# Substitutions in a minibinder against a Thermonema CRISPR-associated protein

The target was a CRISPR-associated protein from Thermonema, possibly a single domain of it.

Target sequence: MLISFSELPLVQWSADQKEYAIRQYGKIEEVSFPKVPIEADVSYVEDLAERCFLRIMALIEDLGKGKEEVTILVRGEPSLSFAVVHLLQKEGFVCVVDASEKRKRLREDGTVEVVYDFYRFREYPRLS

Starting binder: MALSAAERRSIERHIELLLEFLRGNPALRRRTKRFLERLRRRPDYPFTREAFFEIASDILSERQREKYREFLARQ

Modelled complex:
């Protein structure tokens, strides 16, 4: 099972990314990534990270899953992402990020759209 | 604005009830307890009854919130 803790809502994922995630993890669940206020200090981010971590743990319990059955996608504001990945890894969870390439594509009407070509999920390194 | 003794007792009781609700998950219970105690000890954090319920609601899944409300109703 993949739990998406991402600023990009699951409904906005490309079909390729969703299909890849379902093939690799079987099921996708979602936990909203909160906004980090621009004025937030480190203490605020630390408290918010703990709330997010506890919410992720509570969801896993509610679904009756063990740690080996779950992978956590973390993508969003860097300071919160770092703190949540640290807490999850310290608890023995596997954390990943999407490896995607930003591309510009010309539409038929001459406008440029930005697309993200999903390639894979990449594990966050485990740092001691 | 200082919390009354009655308000402090109410918050302490609600913390105990949440931890009782979580007793089936010792790891989650232990971390939740540590987090709430850390917040309660902060001199510049207004740990009101409203703040407690906001945190509890934010931590619990939607299904767990329903079960938590039922648990509280039986107390």
């Amino acid at each position: 099972m993949l739990i998406s803790f991402s600023e990009l809502p699951l409904v906005q994922w490309s079909a390729d990314q969703k299909e890849y995630a379902i093939r690799q993890y079987g099921k996708i669940e979602e936990v909203s990534f909160p906004k980090v206020p621009i004025e937030a200090d480190v203490s605020y981010v630390e408290d918010l990270a703990e709330r997010c971590f506890l919410r992720i743990m509570a969801l896993i319990e509610d679904l009756g899953k063990g740690k080996e059955e779950v992978t956590i996608l973390v993508r969003g504001e860097p300071s919160l992402s770092f703190a949540v990945v640290h807490l999850l890894q310290k608890e023995g969870f596997v954390c990943v990020v999407d490896a995607s390439e930003k591309r510009k594509r010309l539409r038929e009407d001459g406008t440029v759209e930005v697309v993200y070509d999903f390639y894979r999920f990449r594990e966050y390194p485990r740092l001691s | 604005m200082a919390l009354s003794a009655a308000e402090r007792r109410s918050i302490e009781r609600h913390i105990e009830l949440l931890l009782e609700f979580l007793r089936g998950n010792p790891a989650l219970r232990r971390r939740t307890k540590r987090f709430l105690e850390r917040l309660r000890r902060r001199p510049d954090y207004p740990f009101t009854r409203e703040a407690f319920f906001e945190i509890a609601s934010d931590i619990l899944s939607e299904r767990q919130r329903e079960k938590y409300r039922e648990f509280l109703a039986r107390q």

All structures and binding outcomes here were computed, and none was tested experimentally.

## 1. R34K+L60F

The R34K+L60F mutant's predicted grip was looser than that of the starting design, our first reference. Binder Arg34 and Leu60 had only grazed target Glu50 and Arg55, respectively. The mutant could not be placed reliably, leaving the loss unexplained.

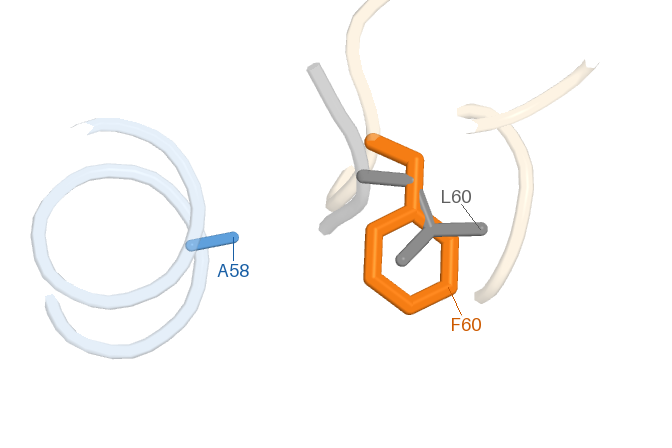
L60F near target Ala58, with the old side chain gray, the new one orange and target residues blue. These views use one predicted model apiece and draw its polar contacts as dashes; the text goes by what most predictions agree on, which may be fewer bonds.

## 2. R31L+A56V

R31L+A56V was predicted to give a far better interface and became the reference. In helix 2, Leu31 gave up arginine's salt bridge to target Glu91 but lay against Phe53, Met57 and Glu91, a largely nonpolar patch that plausibly suits leucine. Binder Arg30 took over the bridge, and Arg38 paired with target Glu50. Val56 made no lasting contact, though its contribution was not isolated.

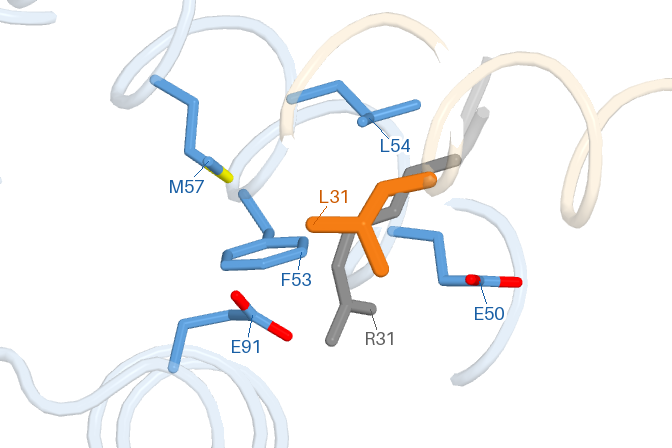
R31L among target Phe53, Leu54, Met57 and Glu91.

## 3. L31Y+R34G

The binder carrying L31Y+R34G underperformed the reference in predicted binding. Tyr31 kept leucine's partners and added a hydrogen bond to target Glu91, while Gly34 lost the salt bridge that Arg34 now made with Glu50. That loss, glycine's poor helix propensity or tyrosine's bulk may have been responsible.

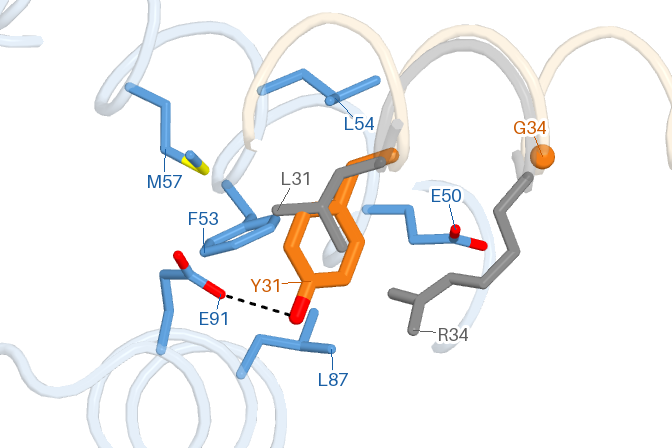
L31Y+R34G facing target Glu50, Phe53, Met57 and Glu91.

## 4. E12A+S61T

Prediction placed E12A+S61T above the reference, and both substitutions were kept. Position 12 had no stable target contact either way. In the loop, Thr61 preserved serine's hydrogen bond to target Asp62 and added packing against Leu59 and Asp62, presumably through its extra methyl group. Target Met57 exchanged binder Leu31 for Leu28.

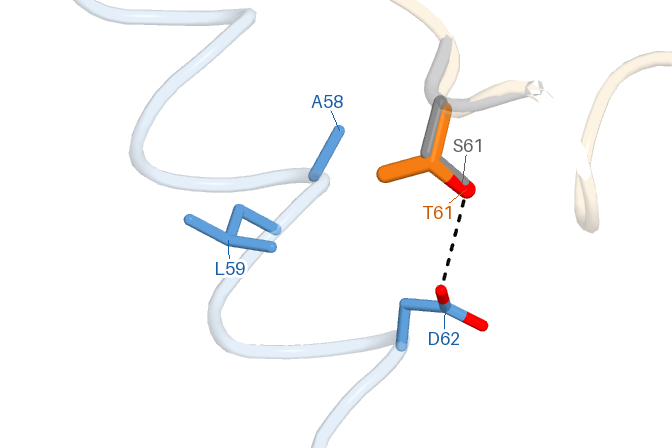
S61T beside target Ala58, Leu59 and Asp62.

## 5. N25H+A27R+T32I+I55V

With N25H+A27R+T32I+I55V the modelled grip tightened, giving a new reference. His25 retained asparagine's hydrogen bond to target Glu61. Arg27 reached further than alanine, lying along Met57 and forming a salt bridge with Glu61. Positions 32 and 55 remained marginal, but binder Leu31 regained Met57 and binder Glu54 paired with target Arg51. No single substitution could be credited.

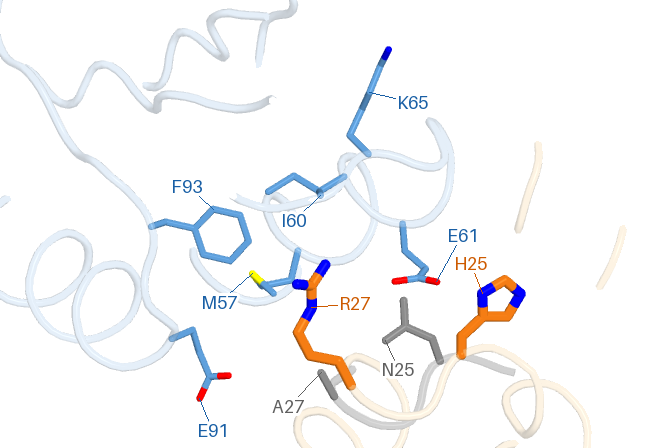
A27R and N25H near target Met57 and Glu61.

## 6. R27F+R30H+V55H+R63K

R27F+R30H+V55H+R63K probably weakened binding, according to the prediction. Phe27 left target Met57 and Glu61 to rest on Glu91, His30 lost its bridge to Glu91, and Lys63 kept only packing against Asp62. His55 stayed peripheral, but the binder's bridges to target Arg51 also disappeared. The cost may have been cumulative.

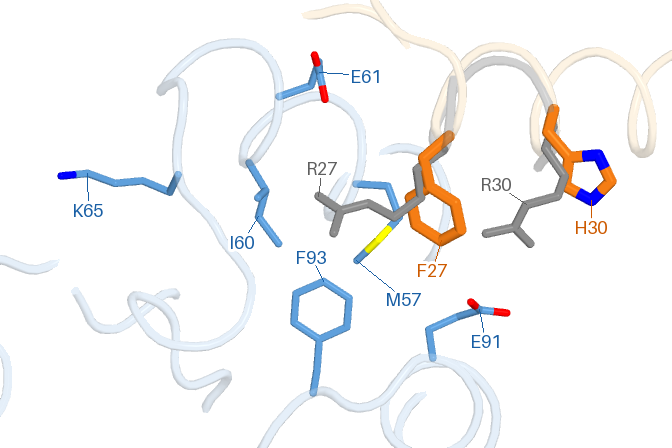
R27F and R30H near target Met57, Glu61 and Glu91.

## 7. H25A+R27A+R30E+R42D

The predicted grip of H25A+R27A+R30E+R42D was about the same as the reference's, and ties were not carried forward. Ala25 still touched target Glu61 without a hydrogen bond, while positions 27, 30 and 42 lost their bridges to Glu61, Glu91 and Asp47. Such exposed pairs may contribute little because water competes for the charges.

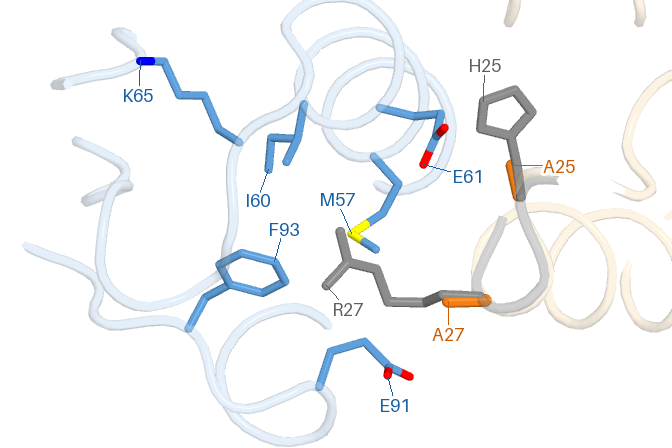
R27A and H25A near target Met57 and Glu61.

## 8. R38G+E54Q

The R38G+E54Q interface was predicted to be roughly equal to the reference. Gly38 gave up the bridge to target Glu50, and binder Gln54 the bridge to Arg51. Binder Arg34 and Asp58 served those same partners, which may explain the tolerance.

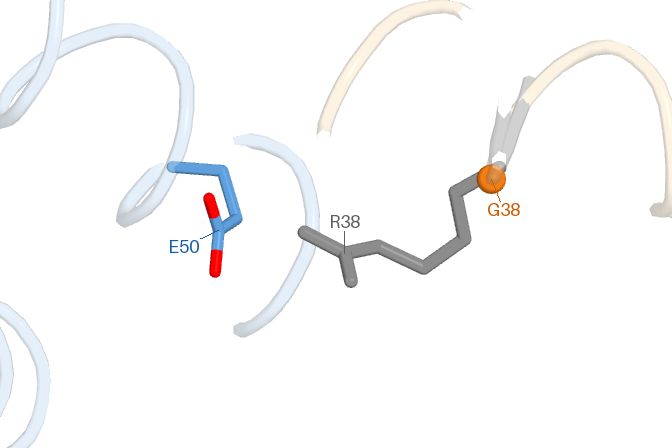
R38G opposite target Glu50.

## 9. H25K+F35N

The H25K+F35N mutant matched the reference in modelled binding. Lys25 touched target Glu61 without hydrogen bonding. Phe35 had covered target Glu50, Arg51 and Leu54, whereas the smaller Asn35 reached only Leu54. Binder Val55, Asp58 and Ile59 closed against Arg51, perhaps compensating for the ring.

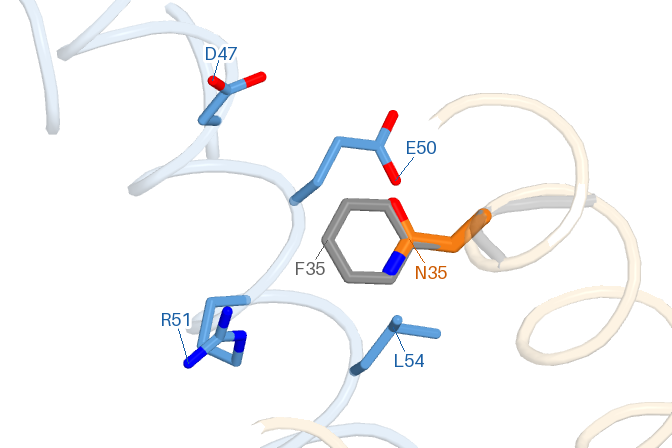
F35N facing target Glu50, Arg51 and Leu54.

## 10. R30W+L31I+R34K+I59M

R30W+L31I+R34K+I59M came out far below the reference in the prediction. Trp30 and Lys34 lost the bridges to target Glu91 and Glu50, and the β-branched Ile31 kept Phe53 and Met57 but not Glu91. Met59 still met target Leu54, although the bridges to Arg51 were gone. Every change at binder Arg34 had now accompanied a decline, but never in isolation.

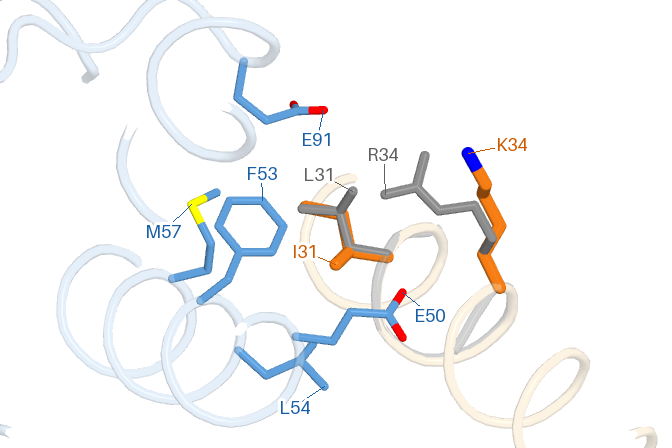
L31I and R34K near target Glu50, Phe53, Met57 and Glu91.

## 11. H25A+R27A+R30E+L31R

With H25A+R27A+R30E+L31R the computed grip neither tightened nor loosened appreciably. The first three substitutions again removed polar links to target Glu61 and Glu91. Arg31 maintained packing on Phe53 and Met57, presumably through its aliphatic stem, and supplied its own bridge to Glu91.

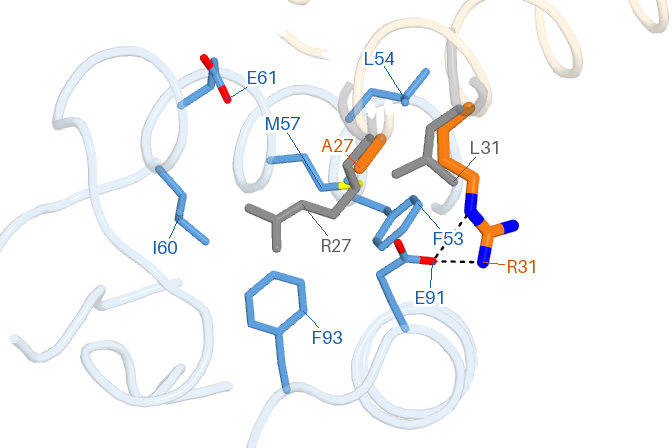
L31R and R27A near target Phe53, Met57, Glu61 and Glu91.

## 12. H25R+F35H+Y45V+V55Q

H25R+F35H+Y45V+V55Q probably left predicted binding just as tight. Arg25 touched target Glu61 but lost the hydrogen bond, and His35 kept Glu50 and Leu54 while releasing Arg51. Binder positions 45 and 55 had only brushed Arg51, so they had little to lose.

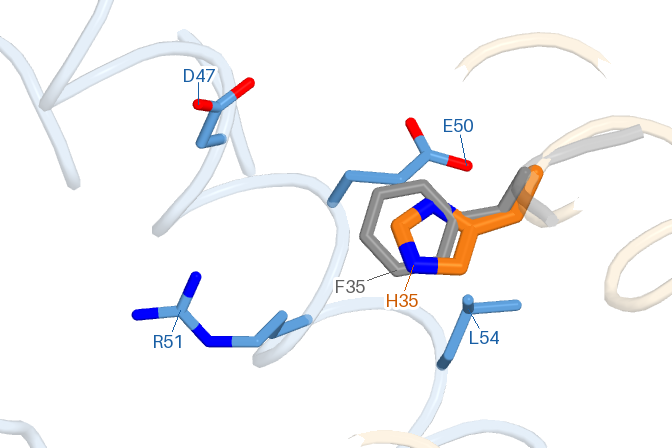
F35H facing target Glu50, Arg51 and Leu54.

## 13. R42M+E54N

The R42M+E54N mutant's expected grip was no tighter or looser than before. Met42 lost the loop's bridge to target Asp47, and binder Asn54 the bridge to Arg51. As in mutants 7 and 8, these pairs appeared dispensable.

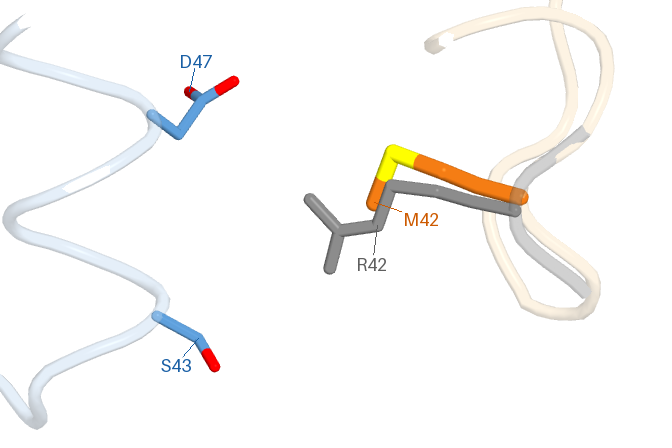
R42M near target Ser43 and Asp47.

## 14. L28V+F35I+D58H+R63E

The L28V+F35I+D58H+R63E interface was predicted to be far worse than the reference. No reliable binding mode emerged, so only the old contacts offer clues. Leu28 had rested on target Met57, Ala58 and Glu61, and Phe35 on the patch around Leu54. Asp58 had paired with target Arg51 and Arg55, and Arg63 with Asp62, which a glutamate might repel.

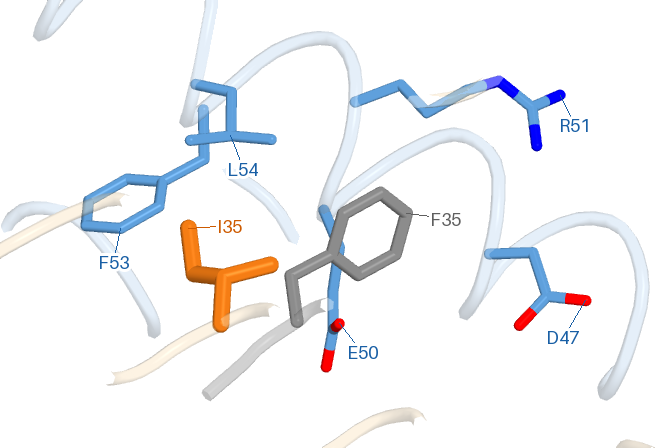
F35I near target Glu50, Arg51 and Leu54.

## 15. L31G+F35L+E54D+R63I

The binder carrying L31G+F35L+E54D+R63I fell far short of the reference in predicted binding. Gly31 abandoned target Phe53, Met57 and Glu91, and Ile63 could not replace arginine's polar bonds to Asp62. Leu35 and binder Asp54 both lost target Arg51. Since similar changes at 35 and 54 had been tolerated, positions 31 and 63 were the likelier causes.

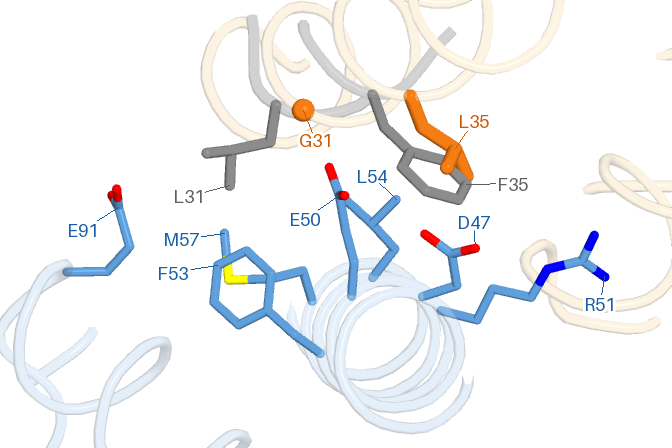
F35L and L31G facing target Glu50, Phe53, Leu54 and Met57.

## 16. F35L+Q64S

Modelling put F35L+Q64S below the reference. Leu35 released target Arg51, which binder Val55 and Ile59 picked up, much as in mutant 9. Gln64, in helix 4, had packed against target Ala58 and hydrogen bonded to its backbone. The shorter Ser64 bonded to Asp62 instead, and binder Arg63 lost its salt bridge there, making Q64S the stronger suspect.

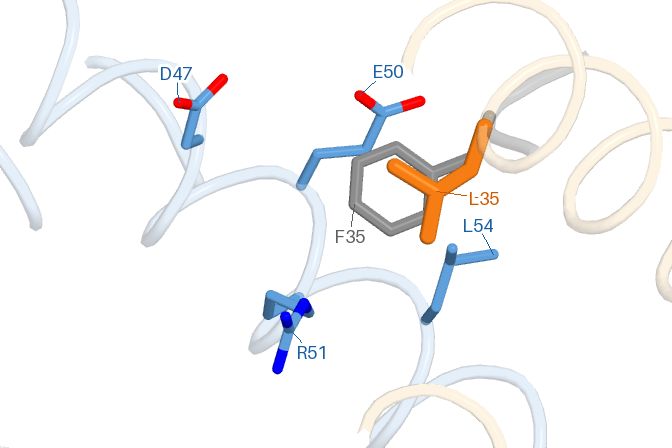
F35L beside target Glu50, Arg51 and Leu54.

## 17. H25N+L31R

With H25N+L31R the predicted grip loosened. Asn25 touched target Glu61 without a hydrogen bond. Arg31 bridged Glu50 and Glu91 and kept Phe53, but both it and binder Leu28 left Met57. Binder Arg27 and Arg30 lost their bridges, and Arg27 approached the like-charged target Lys67. Arg31 had been tolerated in mutant 11, without these neighboring arginines, suggesting that crowded positive charge disturbed the packing.

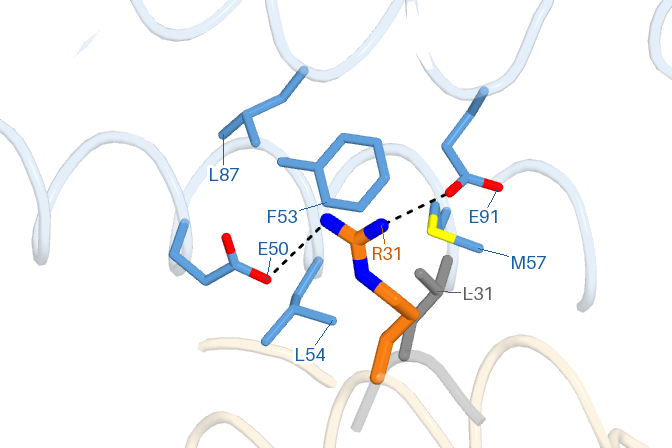
L31R among target Glu50, Phe53, Met57 and Glu91.

## 18. I59R+R63P

I59R+R63P was predicted to leave the binder holding less tightly. Arg59, in helix 3, kept isoleucine's contact with target Leu54 but brought positive charge close to Arg51. Pro63 lost the polar bonds to target Asp62 and scarcely reached it. Either could have contributed.

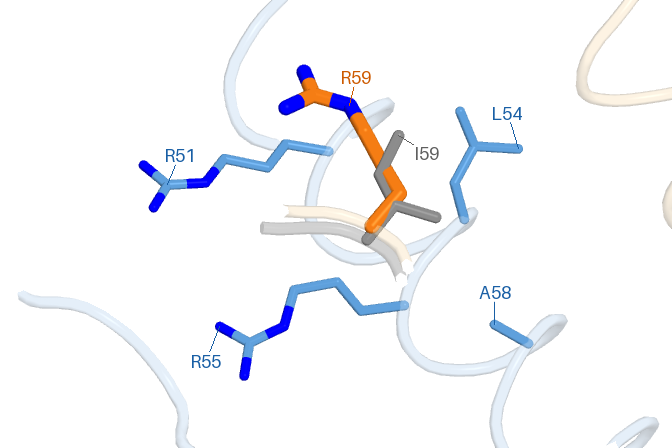
I59R near target Arg51, Leu54 and Arg55.

## 19. I32V+Y45W+E54Y+D58R

The modelled grip of I32V+Y45W+E54Y+D58R was far looser than the reference's. Positions 32 and 45 had been marginal, and Tyr54 lost a bridge to target Arg51 that was expendable elsewhere. Arg58 replaced aspartate's bridges to target Arg51 and Arg55 with only a backbone hydrogen bond to Arg55. Reversing the charge opposite these arginines was the most plausible cause.

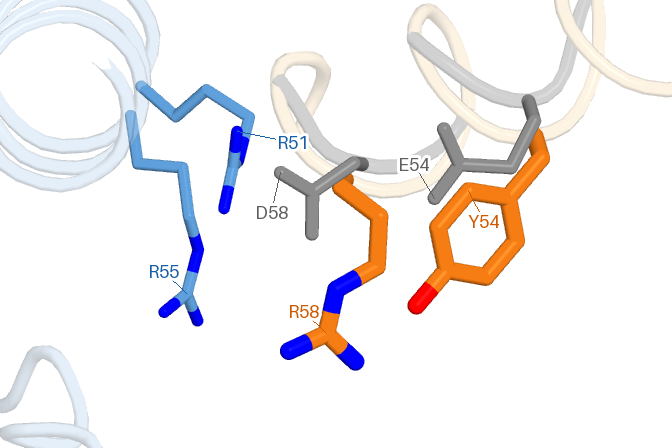
D58R and E54Y opposite target Arg51 and Arg55.

## The final design

Mutant 5 remained the best, with predicted binding far better than the start and a confidently modelled interface. It carried E12A+N25H+A27R+R31L+T32I+I55V+A56V+S61T.

Final binder: MALSAAERRSIARHIELLLEFLRGHPRLRRLIKRFLERLRRRPDYPFTREAFFEVVSDILTERQREKYREFLARQ

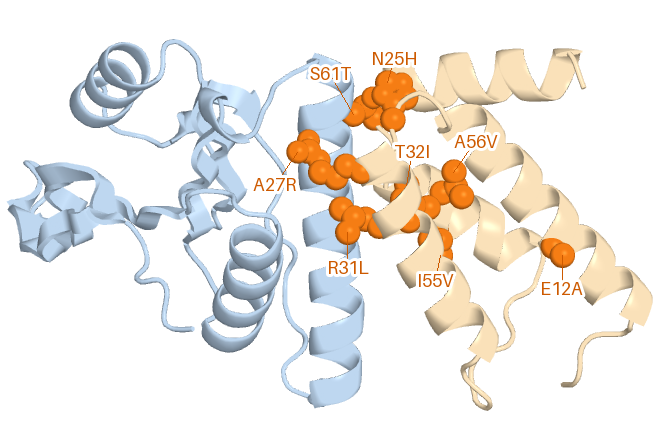
The final complex, with the target pale blue, the binder pale orange and side chains differing from the start as orange spheres.

## What this target wants

The predictions favored nonpolar cover over target Phe53, Leu54, Met57 and Ala58, supplied by binder Leu28, Leu31, Phe35 and Ile59. Leucine looked safest at 31, where arginine depended on its neighbors, while position 35 accepted smaller polar residues.

Around that patch they favored an acid at binder position 58 facing target Arg51 and Arg55, Arg34 facing Glu50, Thr61 and Arg63 at Asp62, and Gln64 reaching the backbone of Ala58. The polar links from binder positions 25, 27, 30, 38, 42 and 54 could be given up a few at a time.

The predictions disfavored glycine at 31, positive charge at 58 or 59, shortening Gln64, and replacing Arg34 or Arg63. Because substitutions always came in groups, each of these preferences remains an inference.